# Designing a helical minibinder against a Piscirickettsia MqsR family toxin

The starting design is a 92-residue helical minibinder that lays two helices against a type II toxin-antitoxin system MqsR family toxin from Piscirickettsia. All structures and effects on binding here are computed, based on how a prediction model judges the interface, and none is measured.

Target sequence: MIKKGTSFTKPTYCLDSIKAEFDRVESLRMTGIASRSIAELDFTLQDVVDCIQELEDNNFYKTMAPYTKGFTANHDVYKINYLEVDLYIKFQKVKDFFIVSFKEE

Starting binder: EIEEPDEFLDIADDLFFYAAYVKEEKGSKFKKKFFEIYEKFEKIAYESYKKNLSESDAEKRKKNLEKSFKDLEKLIDEFEELQKEFEKEEEQ

Predicted structure:
């Protein structure tokens, strides 16, 4: 059984650490959802990097527990209007690196 | 249990992360199989999400959701069965 939970107390990951990792296009690690969203929005990879670098603590929306109990980590969710698009951005740490997911909301 | 198309996208992300996290022996087929199921799931989930994002008629949104849910439920079952098989192999 897949279980879902939500936490609003604090982000799981340090935003500065996320921004340090995603400071250039070569370091991006994106989910399939992110890739589809970016293609449909006609964003460049540099637009994604720049968007992440614009994030501040007040863009934090929520932390979510994963659906797959015991196998993945919490998702930190940020919201930002960037290039006139309202974006829902998630970060999750896998081993020693972050992965980003994007969608228009 | 699942009522909104964007919940399907959260599940798709979890399937992706599970598949990426799989450690396997050289020559093993599990990671590839997990990604194959994920790709089918992600495509349907995203199409459902986009379709409902633009649909203002609540009854149509509900009908579209029910249609997608049947396909997605099958893929979740396939993924879970593969997880059981993988975990059994890891115990040996």
């Amino acid at each position: 059984m897949i279980k879902k939970g939500t936490s609003f107390t604090k982000p799981t990951y340090c935003l500065d650490s996320i921004k340090a990792e995603f400071d250039r296009v070569e370091s991006l690690r994106m989910t399939g959802i992110a890739s589809r969203s970016i293609a449909e929005l006609d964003f460049t990879l540099q637009d994604v990097v720049d968007c992440i670098q614009e994030l501040e603590d007040n863009n934090f929306y929520k932390t979510m527990a994963p659906y797959t109990k015991g196998f993945t980590a919490n998702h930190d969710v940020y919201k930002i209007n960037y290039l006139e698009v309202d974006l829902y951005i998630k970060f999750q740490k896998v081993k020693d690196f972050f992965i980003v997911s994007f969608k228009e909301e | 249990e699942i009522e909104e198309p964007d919940e399907f996208l959260d599940i798709a992300d979890d399937l992706f992360f599970y598949a990426a996290y799989v450690k396997e022996e050289k020559g093993s087929k599990f990671k590839k199989k997990f990604f194959e199921i994920y790709e089918k799931f992600e495509k349907i989930a995203y199409e459902s999400y986009k379709k409902n994002l633009s649909e203002s008629d609540a009854e149509k949104r509900k009908k579209n959701l029910e249609k997608s849910f049947k396909d997605l439920e099958k893929l979740i079952d396939e993924f879970e069965e593969l997880q059981k098989e993988f975990e059994k192999e890891e115990e040996q």

On binder helix 1, Asp10 and Asp13 form salt bridges with target Lys90, while Ile11, Asp14 and Tyr18 meet the target loop running from Pro66 to Phe71. Binder Phe16, Phe17 and Tyr21 lie over a patch that includes target Thr31, Val94 and Ile99. Helix 2 faces the target helix carrying Ile33, Arg36 and Glu40, and helix 3 touches the target's N-terminus.

## Helix 1 and its neighbors on helix 2

The first candidate carries E7Q, L9F, Y18E and E42R, and the model expects much weaker binding than for the starting design. No reliable pose emerges, so only the old contacts offer clues. Binder Tyr18 gives up a ring that rests on target Phe71, and Glu42, the salt-bridge partner of target Arg36, becomes a like charge. Either could hurt, while binder Glu7 and Leu9 have only marginal contacts to lose.

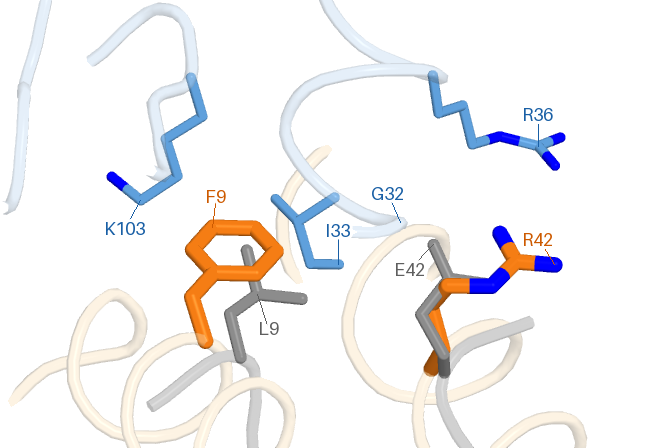
E42R and L9F beside target Ile33, Arg36 and Lys103, with old side chains gray, new ones orange and target residues blue. In every panel, a dashed line is a polar contact in that particular model; the text counts only contacts that most of the models share.

Next come F16Y and K43D, probably making a worse binder than the start. The model cannot place this candidate with confidence. Binder Phe16 originally sits against target Thr31 and Ile99, and Lys43 only grazes target Arg36. Those contacts do not explain the decline.

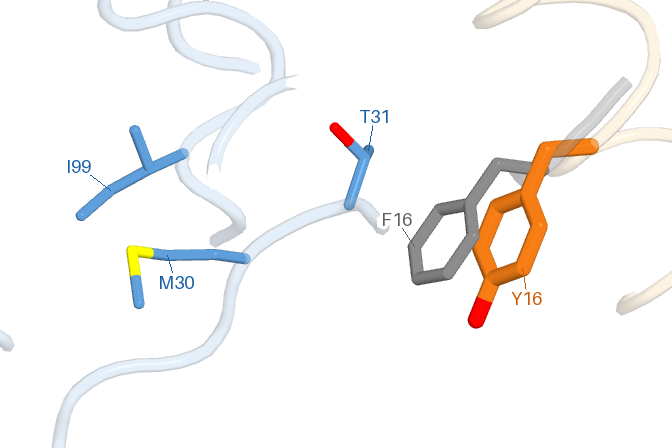
F16Y with target Met30, Thr31 and Ile99.

For the I11P and K43E variant, predicted binding is far weaker than for the starting design. Binder Ile11 normally leans on target Tyr67. Proline lacks a backbone amide hydrogen and tends to kink helices, so it may distort helix 1, though there is no dependable pose to check and K43E could contribute.

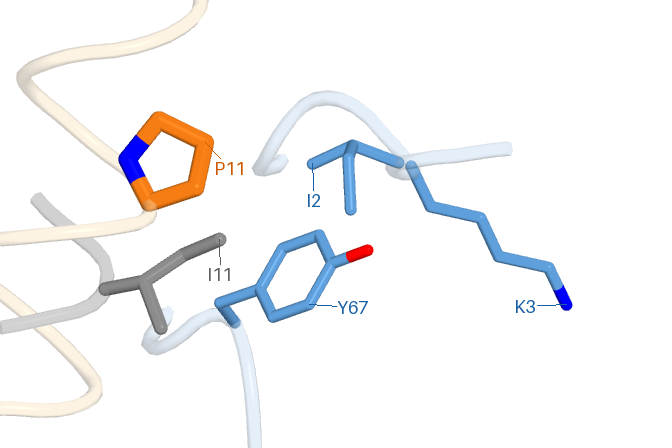
I11P with target Ile2, Lys3 and Tyr67.

With D14K and Y46L, modelled binding deteriorates relative to the start, and the placement is again uncertain. Binder Asp14 accepts hydrogen bonds from target His75 and the Tyr67 backbone, a job lysine's side chain cannot do. Leucine is also smaller than binder Tyr46, which spans target Ile33, Arg36 and Glu40.

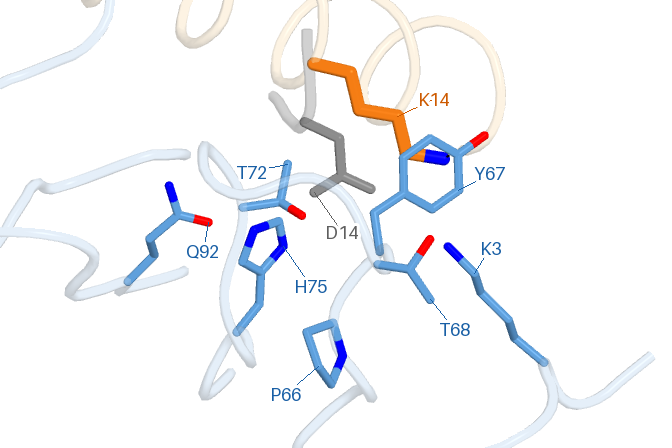
D14K with target Pro66, Tyr67, Thr68 and His75.

Another candidate combines E7K, E42S, Y46F and L53K. The predicted outcome is an improvement, making this the best design so far. Binder Phe46 loses the tyrosine's hydrogen bond to target Glu40 but still covers Ile33, Arg36 and Glu40, and adds Ser37. Binder Ser42 gives up the salt bridge to target Arg36, while Lys7 and Lys53 make only light contact. Binder Asp14 trades its bond to target His75 for one to the Thr68 backbone. The credit cannot be divided, but the lost polar contacts appear dispensable in this combination.

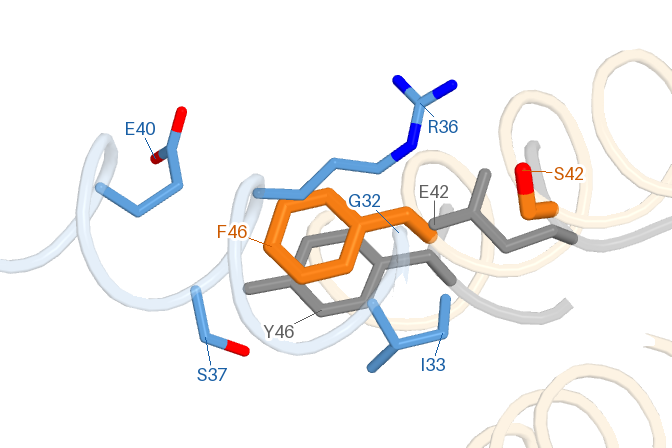
Y46F and E42S with target Ile33, Arg36, Ser37 and Glu40.

## Around target Gln92 and Ile99

Given F17G and A20S, the model expects greatly improved binding, and both substitutions are kept. Binder Phe17 had pressed against target Thr31, Gln92 and Ile99, whereas Gly17 hardly reaches the surface and Ser20 just brushes it. Meanwhile, the backbone of binder Asp13 gains a hydrogen bond to target Gln92, and Asp14 recovers its bond to target His75. Glycine usually costs helix stability, but removing the bulky ring may let helix 1 seat better. The contribution of Ser20 is not separated out.

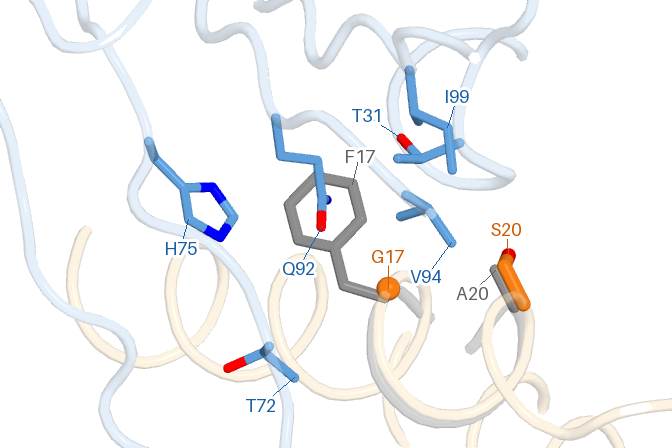
F17G and A20S with target Thr31, Gln92, Val94 and Ile99.

F16Y returns, this time with Y49W, probably giving a better binder, and this becomes the best design so far. Binder Tyr16 keeps the ring against target Thr31 and Ile99 and adds a hydrogen bond to the Met30 backbone. Binder Trp49 exchanges a hydrogen bond to the backbone of target Glu104 for packing against Lys103 and Glu104. Both look useful. The earlier decline with F16Y involved a different partner substitution and still had Phe17, so context may matter.

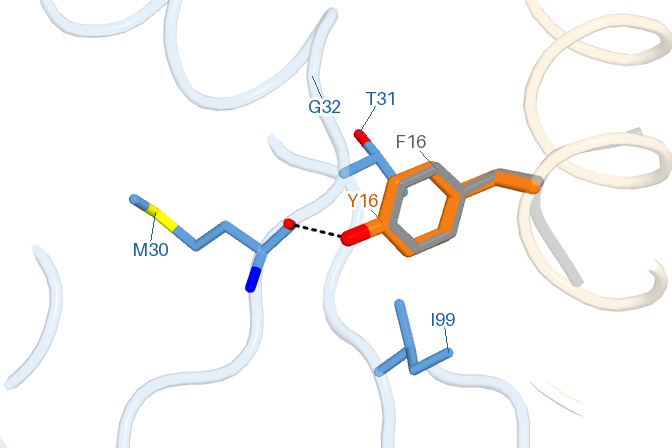
F16Y with target Met30, Thr31, Gly32 and Ile99.

## Along the target helix and the flanking loops

For the S42M and K43D variant, computed binding is weaker than for the best design so far. Binder Asp43 does form a salt bridge with target Arg36, but Met42 replaces serine's hydrogen bond to that arginine with packing. Binder Phe46 loses target Ile33 and Ser37, and Tyr38 loses its bond to the Ile33 backbone. The longer methionine may crowd its neighbors. In any case, a new salt bridge does not guarantee a better interface.

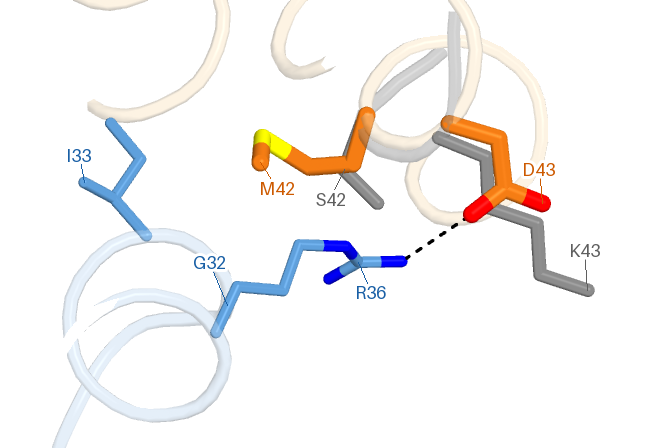
S42M and K43D with target Gly32, Ile33 and Arg36.

With Y16T, Y18L, Y38M and S42Q together, predicted binding falls sharply below the best design so far, and the model settles on no trustworthy arrangement. The binder's aromatic rings are removed from target Thr31 and Ile99, from Phe71 and from Gly32. The tyrosine hydroxyls available to the target backbone at Met30, Gly32 and Ile33 go with them, plausibly too much to lose at once.

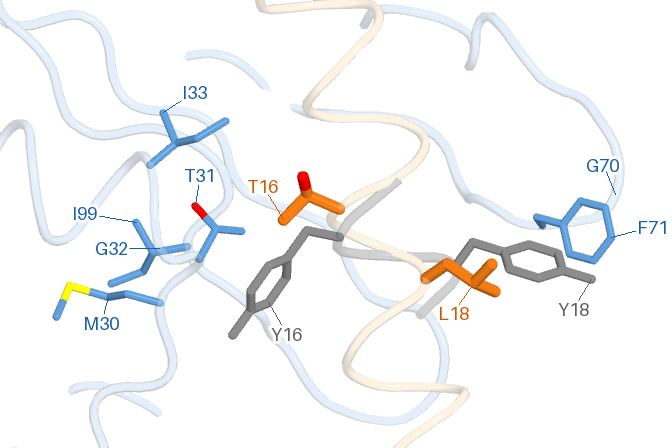
Y16T and Y18L with target Met30, Thr31, Phe71 and Ile99.

The binder next receives D14Q, V22W, Y38E and K50Y. The computed result is a large decline, with a shifted pose. Binder Gln14 bonds to the backbone of target Ala65 and Tyr67 but lacks the aspartate's bonds to Thr68 and His75. Binder Asp13 also loses target Gln92 and Ser101. Binder Glu38 keeps a backbone bond only to target Gly32, Tyr50 turns the salt bridge with target Glu40 into a hydrogen bond and packing, and Trp22 finds no steady partner. The new contacts apparently cannot make up for the disturbed polar network.

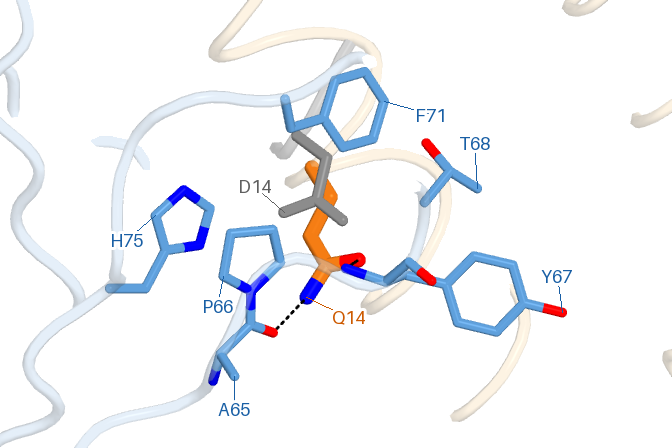
D14Q with target Ala65, Tyr67, Thr68 and His75.

Given D14F, Y18Q, K43D and K50N, the model expects severely diminished binding and offers no credible pose. Phenylalanine cannot reproduce the hydrogen bonds of binder Asp14, glutamine removes the ring facing target Phe71, and asparagine cannot form a salt bridge with target Glu40. Any of these could account for the drop.

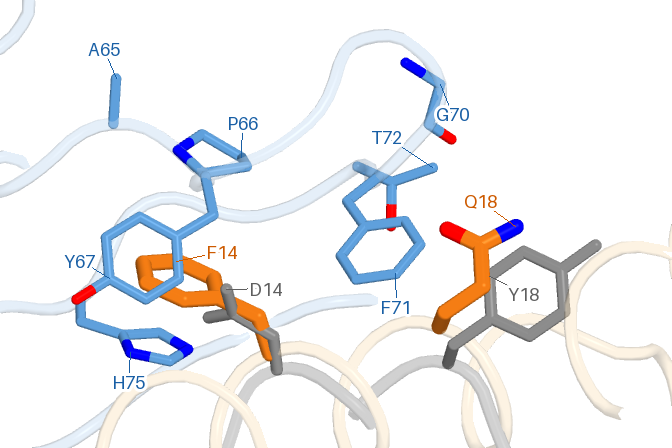
D14F and Y18Q with target Pro66, Tyr67, Phe71 and His75.

The pair Y16H and S20G probably makes a far worse binder than the best design so far. Binder His16 still lies against target Thr31 and Ile99 but lacks the bond to the Met30 backbone, and Asp13 stops packing against target Lys90. Gly20 touches the target lightly, as serine did. These changes seem small for so large a drop. Another glycine one turn from Gly17 might loosen helix 1, but that is conjecture.

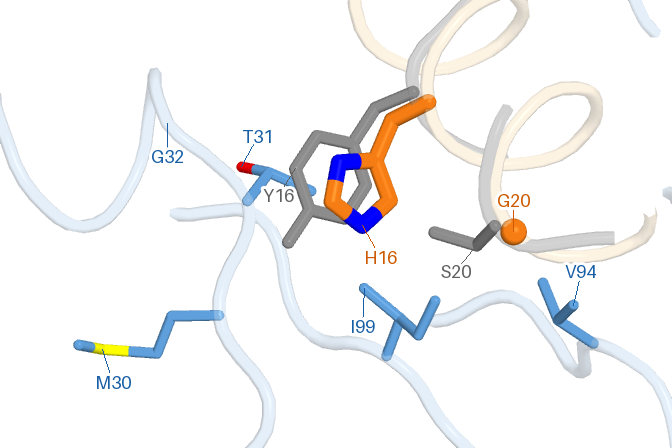
Y16H and S20G with target Met30, Thr31, Val94 and Ile99.

## The rim of the interface

For the E39D and I76F variant, predicted binding is about level with the best design so far, which stays in place. Binder residue 39 skims target Arg36 with either acid. Binder Phe76 rests on target Thr68, where the isoleucine rested on Ile2, and Trp49 loses contact with target Lys103. This edge appears tolerant of such exchanges.

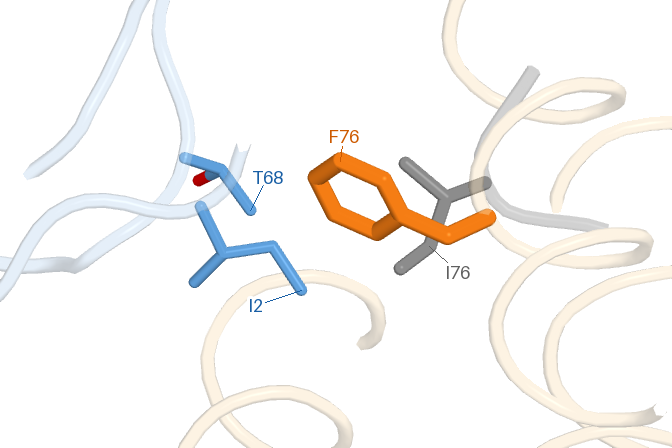
I76F with target Ile2 and Thr68.

## Target Lys90, Phe71 and the Lys103 end

With D13N and K53M, modelled binding deteriorates greatly against the best design so far. Binder Asn13 retains the hydrogen bonds to target Gln92 and Ser101 but loses the salt bridge and packing with Lys90. Binder Met53 likewise gives up the salt bridge that Lys53 now makes with target Glu104. Since the shapes change little, charge pairing probably matters, although the two losses cannot be ranked.

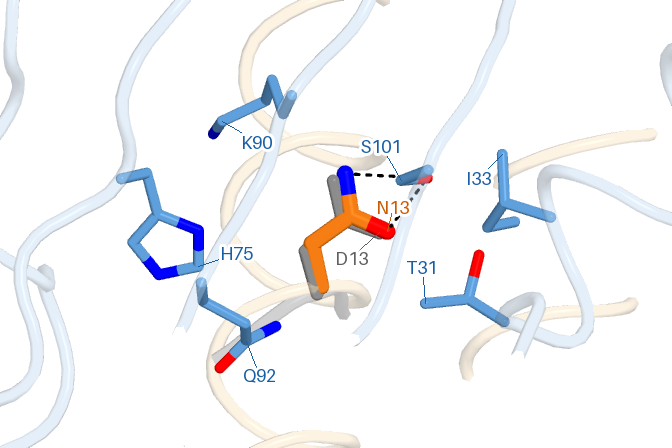
D13N with target Lys90, Gln92 and Ser101.

Another candidate introduces D10T and Y16R. The predicted outcome is a steep decline, with no convincing placement on the target. Threonine removes the charge that binder Asp10 pairs with target Lys90. Arginine puts a flexible, charged chain where binder Tyr16 lays a flat ring on target Thr31 and Ile99, which seems a poor match.

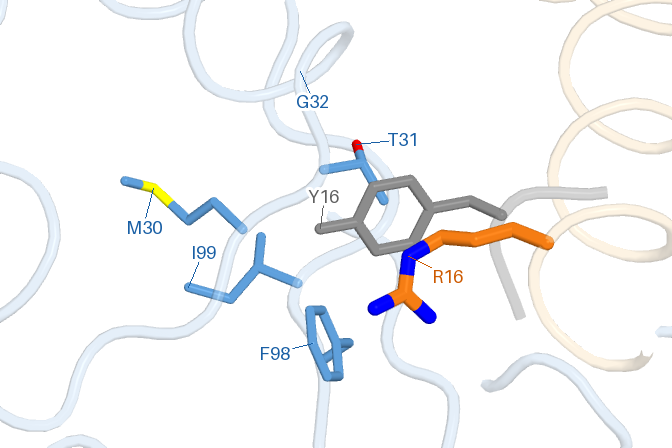
Y16R with target Met30, Thr31 and Ile99.

Given D13S and Y18N, the model expects much poorer binding and cannot position the binder reliably. Serine is shorter than binder Asp13 and has no charge to offer target Lys90. Asparagine offers little of the surface that binder Tyr18 presents to target Phe71.

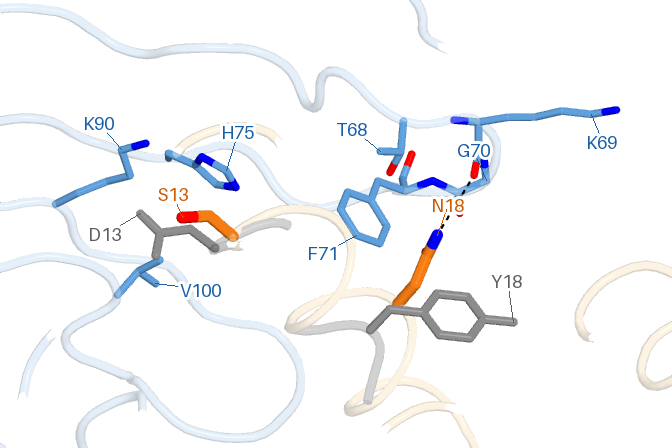
D13S and Y18N with target Phe71, His75 and Lys90.

L9Q with F46L probably gives a worse binder than the best design so far. Binder Leu46 reaches target Ile33 and Arg36 but not Ser37 or Glu40. Binder Gln9 keeps target Ile33 and loses Lys103, while Trp49 comes away from target Lys103 and Glu104. The thinner packing suggests that this region prefers broad hydrophobic cover, consistent with the earlier candidate carrying leucine at 46.

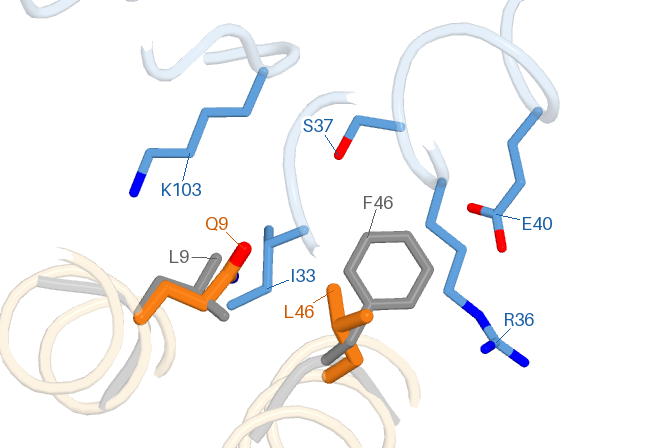
F46L and L9Q with target Ile33, Ser37, Glu40 and Lys103.

For the K43D and W49D variant, computed binding is far weaker than for the best design so far, and the pose is unresolved. Replacing binder Trp49 removes a large ring from target Lys103 and Glu104 and puts an acid near that glutamate. This is a plausible cause, though K43D has also appeared only in candidates predicted to bind worse.

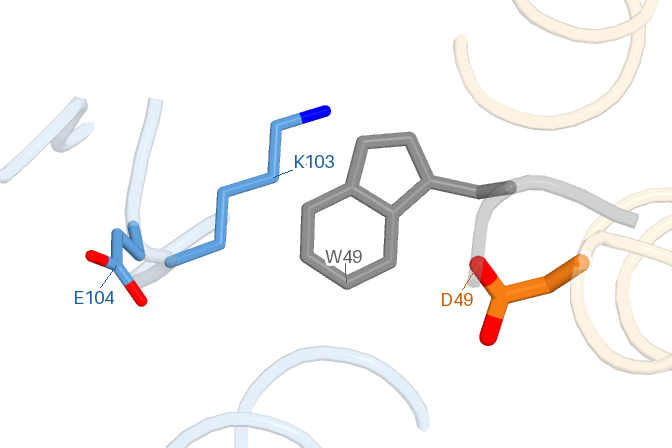
W49D with target Lys103 and Glu104.

With D13S and Y18E, predicted binding again drops far below the best design so far, without a dependable pose. The binder loses Asp13's salt bridge to target Lys90 and Tyr18's ring against target Phe71. Glutamate at 18 fares like asparagine, but both are paired with Ser13, so the blame remains shared.

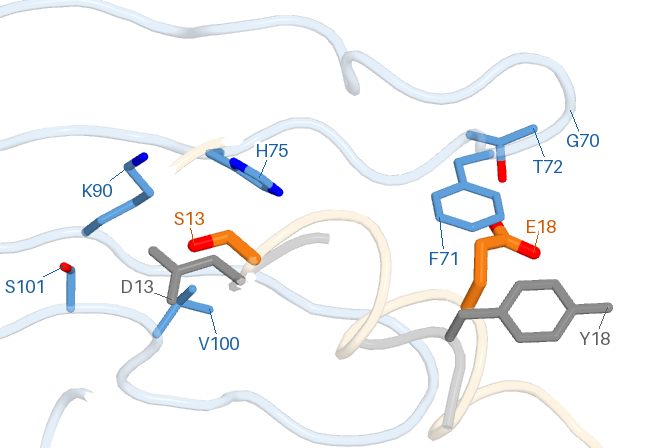
D13S and Y18E with target Phe71, Lys90 and Ser101.

## The whole interface

The best design overall carries E7K, F16Y, F17G, A20S, E42S, Y46F, Y49W and L53K. It is predicted to bind far better than the start, with a confidently modelled interface.

Final binder: EIEEPDKFLDIADDLYGYASYVKEEKGSKFKKKFFEIYEKFSKIAFESWKKNKSESDAEKRKKNLEKSFKDLEKLIDEFEELQKEFEKEEEQ

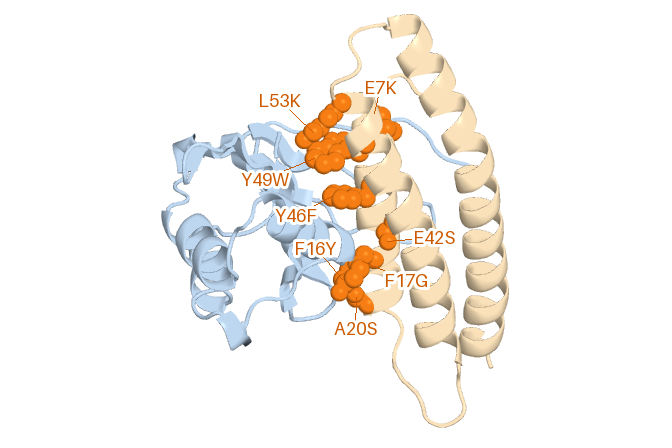
The final complex, with the target pale blue, the binder pale orange and side chains that differ from the start as orange spheres.

Every candidate changes several residues, so preferences at single positions are inferences. On helix 1, the predictions favor acids at binder positions 10 and 13 for target Lys90, and aspartate at 14 for target His75 and the backbone of Tyr67 and Thr68. They favor tyrosine at 16, covering target Thr31 and Ile99 while bonding to Met30, and at 18, against target Phe71. The largest predicted gain comes with small residues at 17 and 20, glycine and serine respectively.

On helix 2, the predictions favor Tyr38 against the backbone of target Gly32 and Ile33, a small Ser42 beside target Arg36, and Phe46 across the target helix. Binder Trp49 covers target Lys103 and Glu104, and lysines at 50 and 53 pair with target Glu40 and Glu104. Binder positions 39 and 76 look more forgiving.

The predictions argue against neutralizing the helix 1 aspartates, replacing the rings at 16, 18, 46 or 49 with smaller or charged side chains, and putting proline at 11 or another glycine at 20. An acid at 43 never appears in a candidate predicted to improve, even when it reaches target Arg36.